# A minibinder on an SRPBCC domain

The surface this binder covers, on an SRPBCC domain-containing protein from Glutamicibacter, runs from a helix rich in acidic and amide side chains, across largely hydrophobic strands, to a rim of polar loops. The binder has 63 residues and three helices. Every structure and outcome here reflects a prediction model's view, and none comes from the lab.

Target sequence: MTRIDTTERMLNAVPERVYEALTDGAALQAWLPPAGMRAEFLALDPRPGGSFHMILHYPPGQAGLGKSTATTDEVVGHYTELVPHERVVLDVHFVNPDGSHTEAMTMSFDIALAANGTLVNFSAENPPASISASDHHVGMSQSLEQLAEYLIAQAERERG

Starting binder: RPFLGFKFLMFLYFAENGGGDPEYLEEARYYFRQYVATGDEEYLRLFQEAAAKYAESYRRANR

Modelled complex:
């Protein structure tokens, strides 16, 4: 039996913009890091089998929050499936201080045009059993809210 | 208010690997949930204090 944790959100952006936000380096750097943090891509190749390799830097005021080093969290993975404007699938690991990797997790985004916007479904397949569904849902849903805010701001910049 | 969802997800995913102090883990999880529920900035501060103590214990255990 496979557990799938999922959340969805209606976004005020066309599917093409949503897909770009999940695959373009400048877009990912703009929305994915929490405020005050910075994303550095060592590799980003949005095609099946392409690398996703990101270091998240904590600011000086948050030294000690890092888990890969005192000031960084390192994410290593690859894209497994890309259907333009419809679907993005990633397998990701996190890197421990000794260089070992955590267990892989599959993250999926499904994008569908609807009457009043674009519906995005964010799914994590077979998440670690010790992570409660309610905690996971909180984090996943807030991440979609970050994406939604980015897309609204992007649309406003383009119109004005 | 800043969105912290990805920070919390990373925290949970590293914590699953194990080795960090479970009391700081539970404190951090509790404070984050309270911050999301209430918007009270004191819970964000408490979350970050507990998460930093957890992260230090995690790094020691996984060195």
């Amino acid at each position: 039996m496979t557990r799938i944790d999922t959340t969805e959100r209606m976004l005020n952006a066309v599917p093409e913009r949503v897909y770009e936000a999940l695959t373009d380096g400048a877009a990912l750097q703009a929305w994915l890091p929490p405020a005050g943090m910075r994303a550095e891509f060592l590799a980003l190749d949005p095609r099946p089998g392409g690398s996703f390799h990101m270091i998240l830097h904590y600011p000086p005021g948050q030294a000690g929050l890092g888990k890969s080093t005192a000031t960084t969290d390192e994410v290593v993975g690859h894209y497994t499936e890309l259907v333009p404007h419809e679907r993005v699938v990633l397998d990701v690991h996190f890197v421990n201080p000794d260089g070992s990797h955590t267990e892989a997790m599959t993250m999926s985004f499904d994008i569908a045009l609807a009457a009043n916007g674009t519906l995005v479904n964010f799914s994590a397949e077979n998440p670690p059993a010790s992570i409660s569904a309610s905690d996971h849902h909180v984090g996943m849903s807030q991440s979609l809210e970050q994406l939604a805010e980015y897309l609204i701001a992007q649309a406003e910049r383009e119109r004005g | 208010r800043p969105f912290l969802g990805f920070k919390f997800l990373m925290f949970l995913y590293f914590a699953e690997n194990g080795g960090g102090d479970p009391e700081y883990l539970e404190e951090a999880r509790y404070y984050f949930r309270q911050y999301v529920a209430t918007g009270d900035e004191e819970y964000l501060r408490l979350f970050q204090e507990a998460a930093a103590k957890y992260a230090e214990s995690y790094r020691r255990a996984n060195r």

Helix 1 of the binder lies across the middle of the site, helix 2 meets the target's helix, and helix 3 follows the loops. All mutations are in the binder, and each mutant is built on and compared with the running best, initially the starting design.

## Helices 1 and 3 against the strands and loops

Would ordering G5L+L12F+F14L give me a better binder? No, the prediction is a worse one. Binder Gly5 hydrogen-bonds through its backbone to the target's Gln142 and Gln146, whereas Leu5 rests against Val138, Gly139 and Gln142. Phe12 keeps the target's Ile131 but trades Asp135 for Ser130. Leu14 retains the target's Phe94 while losing Lys67 and Asp73. The binder shifts, perhaps to accommodate a side chain at position 5.

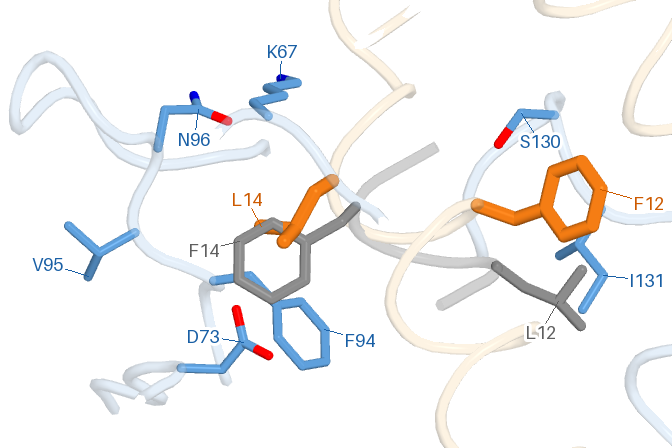
F14L and L12F near target Lys67, Phe94, Ser130 and Ile131, with old side chains gray, new ones orange and target residues blue. These views use one predicted model apiece and draw its polar contacts as dashes; the text follows the consensus of the predictions, so the two can differ.

Does Q48K+N62W disrupt association with the target? Yes, association is predicted to weaken. Binder position 48 only grazes the target's Gln62 and Leu65, with either side chain. Trp62 keeps the backbone hydrogen bond to the target's Asp98 and adds packing against Asn96 and Pro97. These contacts do not explain the decline.

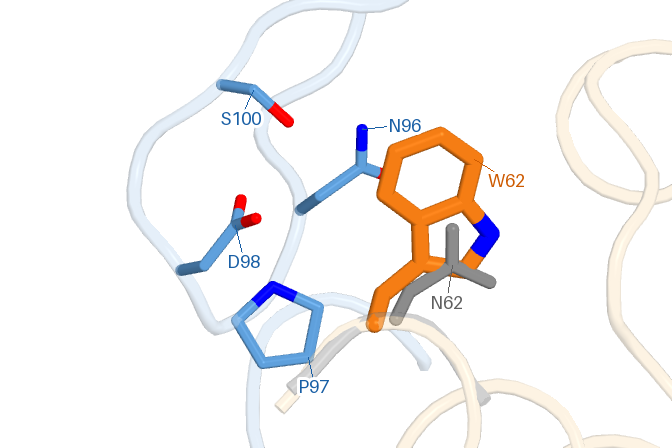
N62W beside target Asn96, Pro97 and Asp98.

Is M10R+R29K bad news for binding? Yes, predicted binding suffers badly, and no reliable pose emerges. Binder Met10 sits against the target's Leu56, Asp73 and Phe94, where a long, charged arginine may be hard to bury despite the nearby acid. Lys29 keeps the charge that Arg29 offers the target's Asp135, but has less reach. Neither mutation can be singled out.

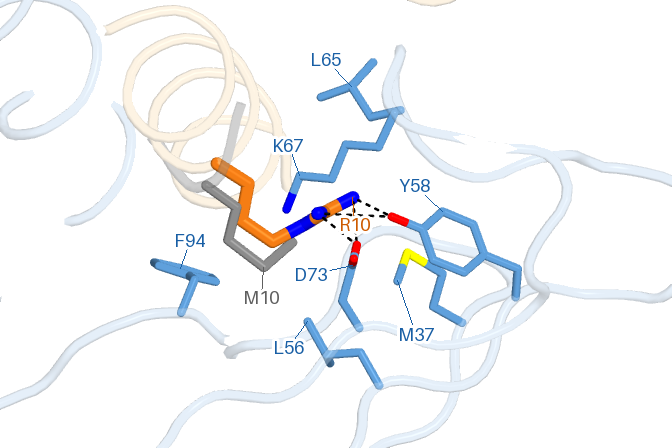
M10R among target Leu56, Asp73 and Phe94.

Would K7M+L12K+Y58N be an upgrade? No, it is predicted to be far worse, with no trustworthy placement. The mutant removes binder Lys7, which hydrogen-bonds to the target's Gln62, and Tyr58, which lies against Lys67 and hydrogen-bonds to Asn96. It also puts a charge where Leu12 covers the target's hydrophobic Ile131. Any of these could be costly.

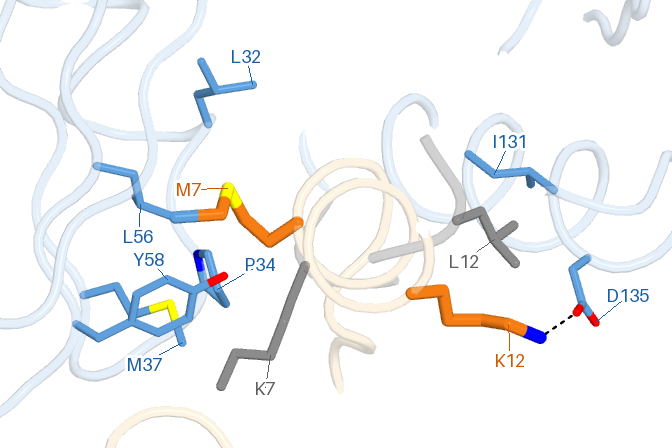
K7M and L12K with target Pro34, Met37, Ile131 and Asp135.

Does M10V disrupt association? No, the model expects it to promote association. Binder Val10 keeps the target's Asp73 and Phe94 and gives up Leu56. Elsewhere, binder Lys7 now reaches the target's Met37, and Leu9 reaches Phe122. A compact hydrophobic side chain may let helix 1 settle more comfortably than a long methionine does. This mutant becomes the running best.

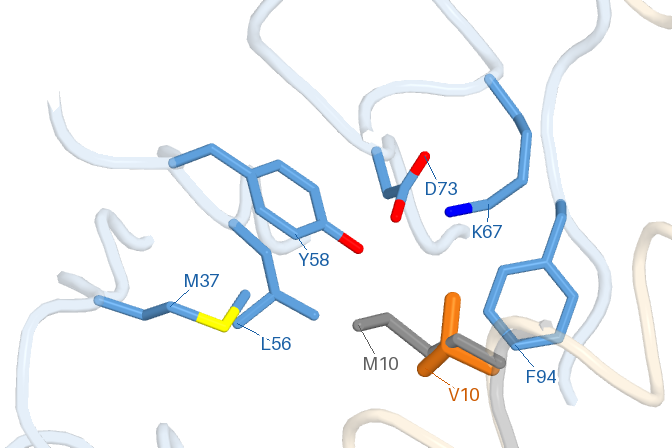
M10V facing target Leu56, Asp73 and Phe94.

Does F8I+A55L+Y58H spell trouble? Yes, predicted binding falls steeply, and the model cannot place the binder confidently. Binder Phe8 had rested on the target's Asp135, and Ala55 on Leu65 and Lys67. Leucine may crowd that loop, while the shorter His58 may miss the hydrogen bond that tyrosine makes to the target's Asn96.

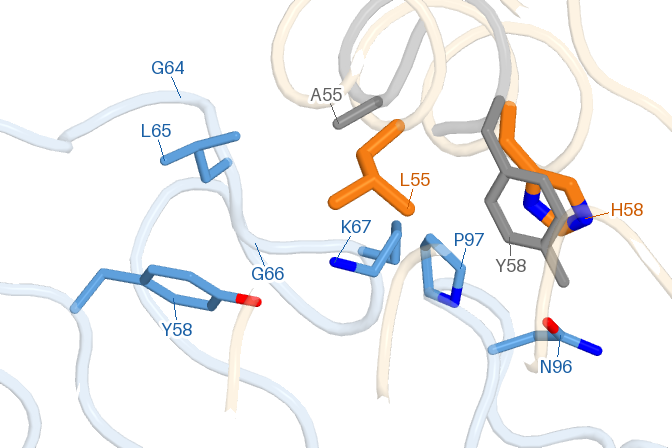
A55L and Y58H, overlaid on the earlier pose, near target Leu65, Lys67 and Asn96.

## The N-terminal loop and the length of helix 1

Would ordering F3R+E16D get me a better binder? Yes, a better one is predicted. Binder Phe3 merely leans on the target's Glu145 and Glu149, whereas Arg3 forms salt bridges with both and also lies along Gln142 and Gln146. Asp16, like the glutamate before it, touches the target's Pro128 and Ile131 and hydrogen-bonds to Ser130. Charge pairing is the likelier explanation, though neither mutation is tested alone. Both carry forward.

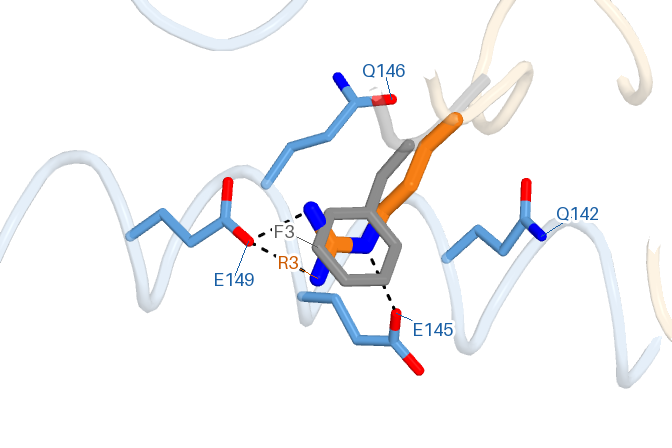
F3R alongside target Gln142, Glu145, Gln146 and Glu149.

Does K7L+F14M+Y58Q disrupt association? Yes, severely, according to the prediction. Binder Leu7 loses the hydrogen bond to the target's Gln62 and turns to Leu32 and Leu56. Met14 keeps the target's Phe94 but leaves Lys67 and Asp73 for Asn96 and Thr102. Gln58 only brushes the target's Pro97, abandoning Lys67 and Asn96. The binder shifts, plausibly because several anchors go at once.

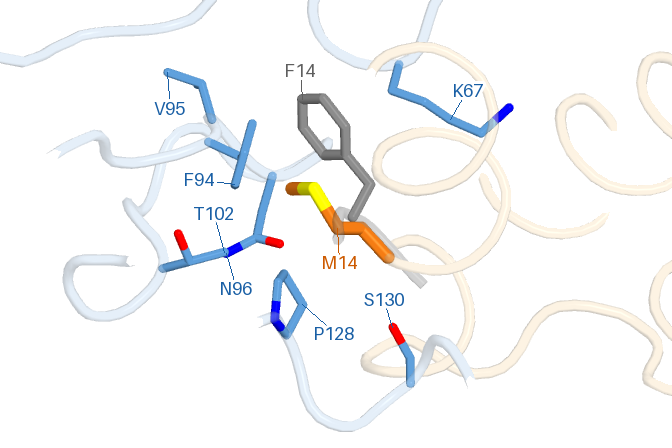
F14M near target Lys67, Phe94, Asn96 and Thr102.

Is R3F+D16E+Q48L bad news? Yes, computed binding suffers. Back as phenylalanine, binder residue 3 loses its salt bridges to the target's Glu145 and Glu149 and touches Ala35 instead. Positions 16 and 48 keep the same contacts as before. This supports, without proving, a benefit from positive charge at position 3.

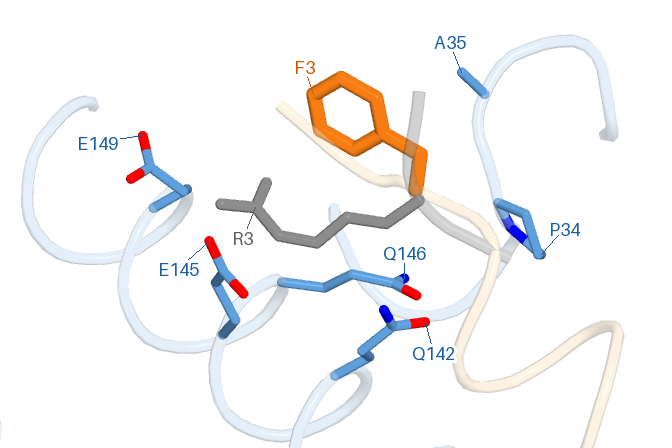
R3F with target Ala35, Glu145 and Glu149.

Would N17S buy me a better binder? No, a much worse one is predicted. Binder Asn17 rests against the target's Thr102, while the shorter serine scarcely reaches Thr102 or Asn96. Contacts also rearrange along helix 1, where Phe6 loses a backbone hydrogen bond to the target's Ser143. These modest changes do not fully explain so large a drop.

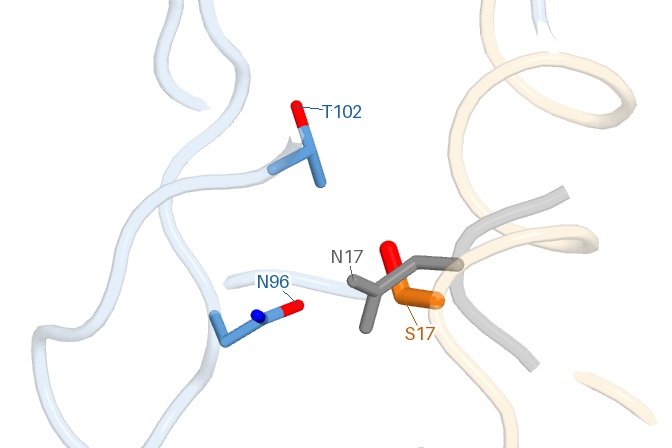
N17S beside target Asn96 and Thr102.

Does R3K+F14W+Q48E interfere with association? Yes, modelled association is strongly disrupted. Binder Lys3 preserves the salt bridges but loses arginine's packing along the target's helix. Trp14 keeps the phenylalanine's partners, adds the target's Ser68, Val95 and Asn96, and hydrogen-bonds to Asp73. Glu48 remains peripheral. The larger ring may strain the fit, but the contacts identify no clear culprit.

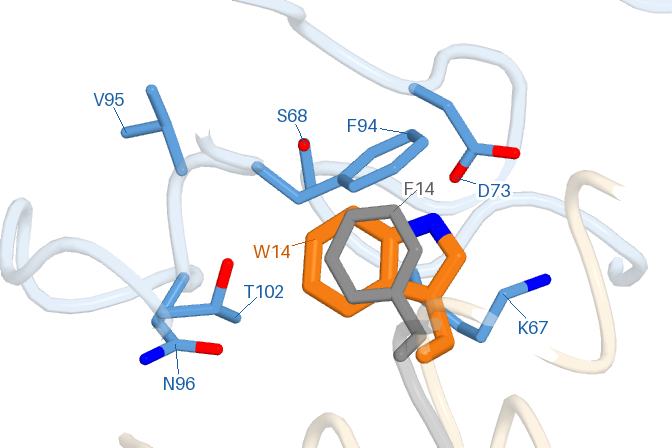
F14W among target Lys67, Ser68, Asp73, Phe94 and Asn96.

## Helix 2, its loop and the neighboring helix 1

Is G39K bad news for binding? Yes, binding is expected to decline. Neither glycine nor lysine at this binder loop position makes a lasting contact with the target, so the interface offers no explanation. Glycine can adopt backbone angles that other residues resist, which the turn after helix 2 may need.

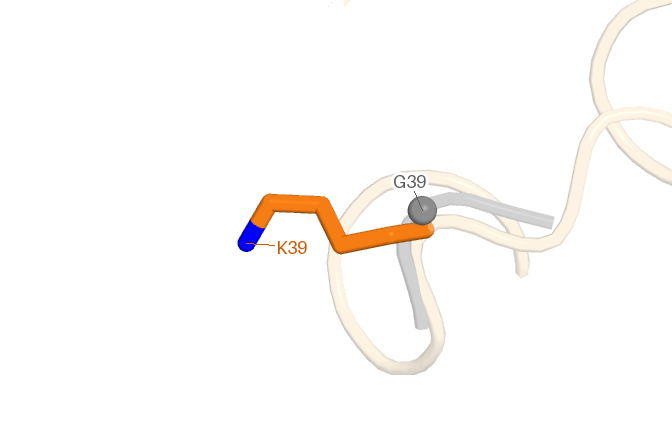
G39K, with no target residue close enough to draw.

Would ordering F8Y+N17S improve on what I have? No, the predicted binder is far worse. Binder Tyr8 keeps the ring against the target's Asp135 and adds a hydrogen bond to it, but binder Arg29 loses its salt bridge to that same acid. Ser17 again hardly touches the target's Thr102. The new hydroxyl apparently cannot offset the serine here.

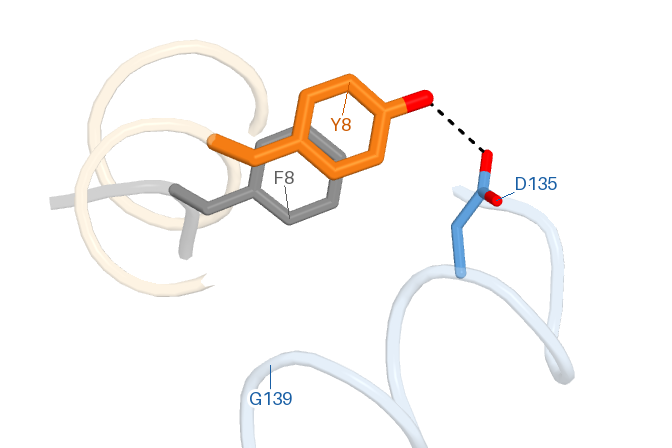
F8Y next to target Asp135 and Gly139.

Does F32S disrupt association? No, predicted association is about the same. Binder Phe32 covers the target's Val138, and serine makes no consistent contact. Binder Phe8 now reaches Val138, and Arg1 forms a salt bridge with the target's Glu145, which may compensate. The running best keeps Phe32.

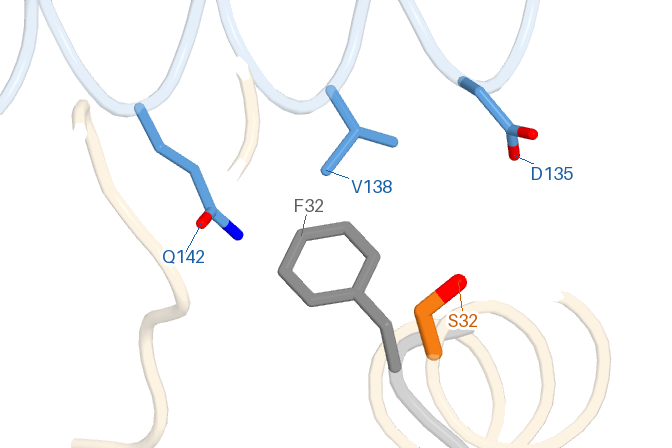
F32S near target Asp135, Val138 and Gln142.

Is F8Y+F11L+N17S bad news? No, it is good news: predicted binding rises. Binder Tyr8 hydrogen-bonds to the target's Asp135, and Ser17 remains at the fringe of Thr102. Where Phe11 only skims the target's Lys67, Leu11 packs against it, perhaps because leucine fits better along lysine's hydrocarbon stem. F11L is all that separates this mutant from F8Y+N17S, so it makes the difference in this setting, though its effect alone is unknown. All three mutations carry forward.

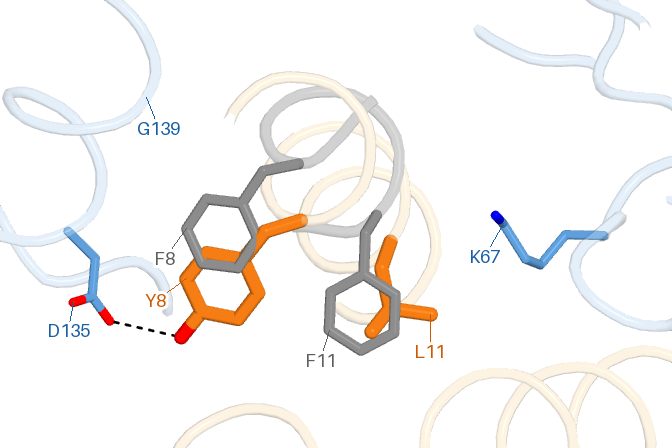
F8Y and F11L with target Lys67, Asp135 and Gly139.

Would Y13K+F14L+R33Y be the better one to order? No, it is predicted to be far worse, with no dependable pose. Binder Tyr13 nestles among the target's Phe94, Met105, Met107 and Ile131 and hydrogen-bonds to His136, a setting that seems ill suited to lysine. Leu14 removes the neighboring ring, and Tyr33 cannot reproduce arginine's salt bridge to the target's Asp135.

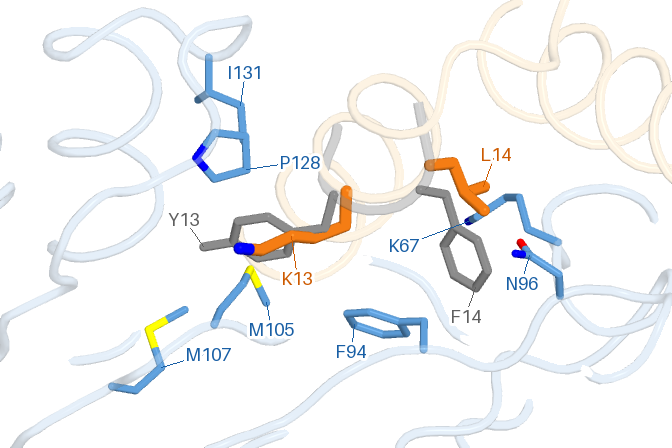
Y13K and F14L, overlaid on the earlier pose, near target Lys67, Phe94, Met105, Met107 and Ile131.

## The interface as a whole

The best design overall carries F3R+F8Y+M10V+F11L+E16D+N17S. It is predicted to bind far better than the starting design, and its interface is modelled with confidence.

Final binder: RPRLGFKYLVLLYFADSGGGDPEYLEEARYYFRQYVATGDEEYLRLFQEAAAKYAESYRRANR

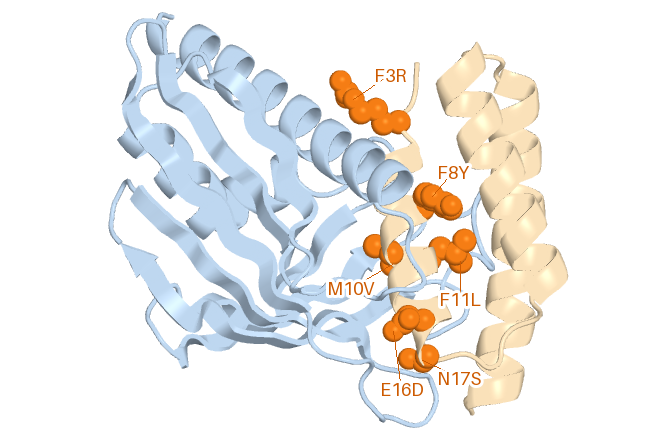
The final complex, with the target pale blue, the binder pale orange and side chains that differ from the start as orange spheres.

At the center, the predictions favor a hydrophobic face on binder helix 1. Phe6 covers the target's Leu32, Pro34, Met37 and Leu56, while Leu9 lies against Met140 and Leu12 against Ile131. Compact Val10 and aromatic Tyr13 and Phe14 gather around the target's Phe94, and Leu11 meets Lys67.

Around the edge, they favor matched polar partners: binder Arg3 for the target's Glu145 and Glu149, Tyr8 and Arg33 for Asp135, Lys7 for Gln62, and Asp16 for Ser130. On helix 3, small Ala55 sits against the target's Leu65, Tyr58 bonds to Asn96, and Arg59 bonds to the backbone of Gly64 and Gly66. Binder Phe32 appears dispensable.

The predictions discourage charges at binder positions 10, 12 and 13 and replacements for Gly5, Lys7, Phe14 or Tyr58, although that evidence comes entirely from combined mutations. They also favor keeping Gly39, and accept Ser17 only alongside Tyr8 and Leu11. Bulk for its own sake is best avoided, since both tryptophan mutants add contacts yet are predicted to bind worse.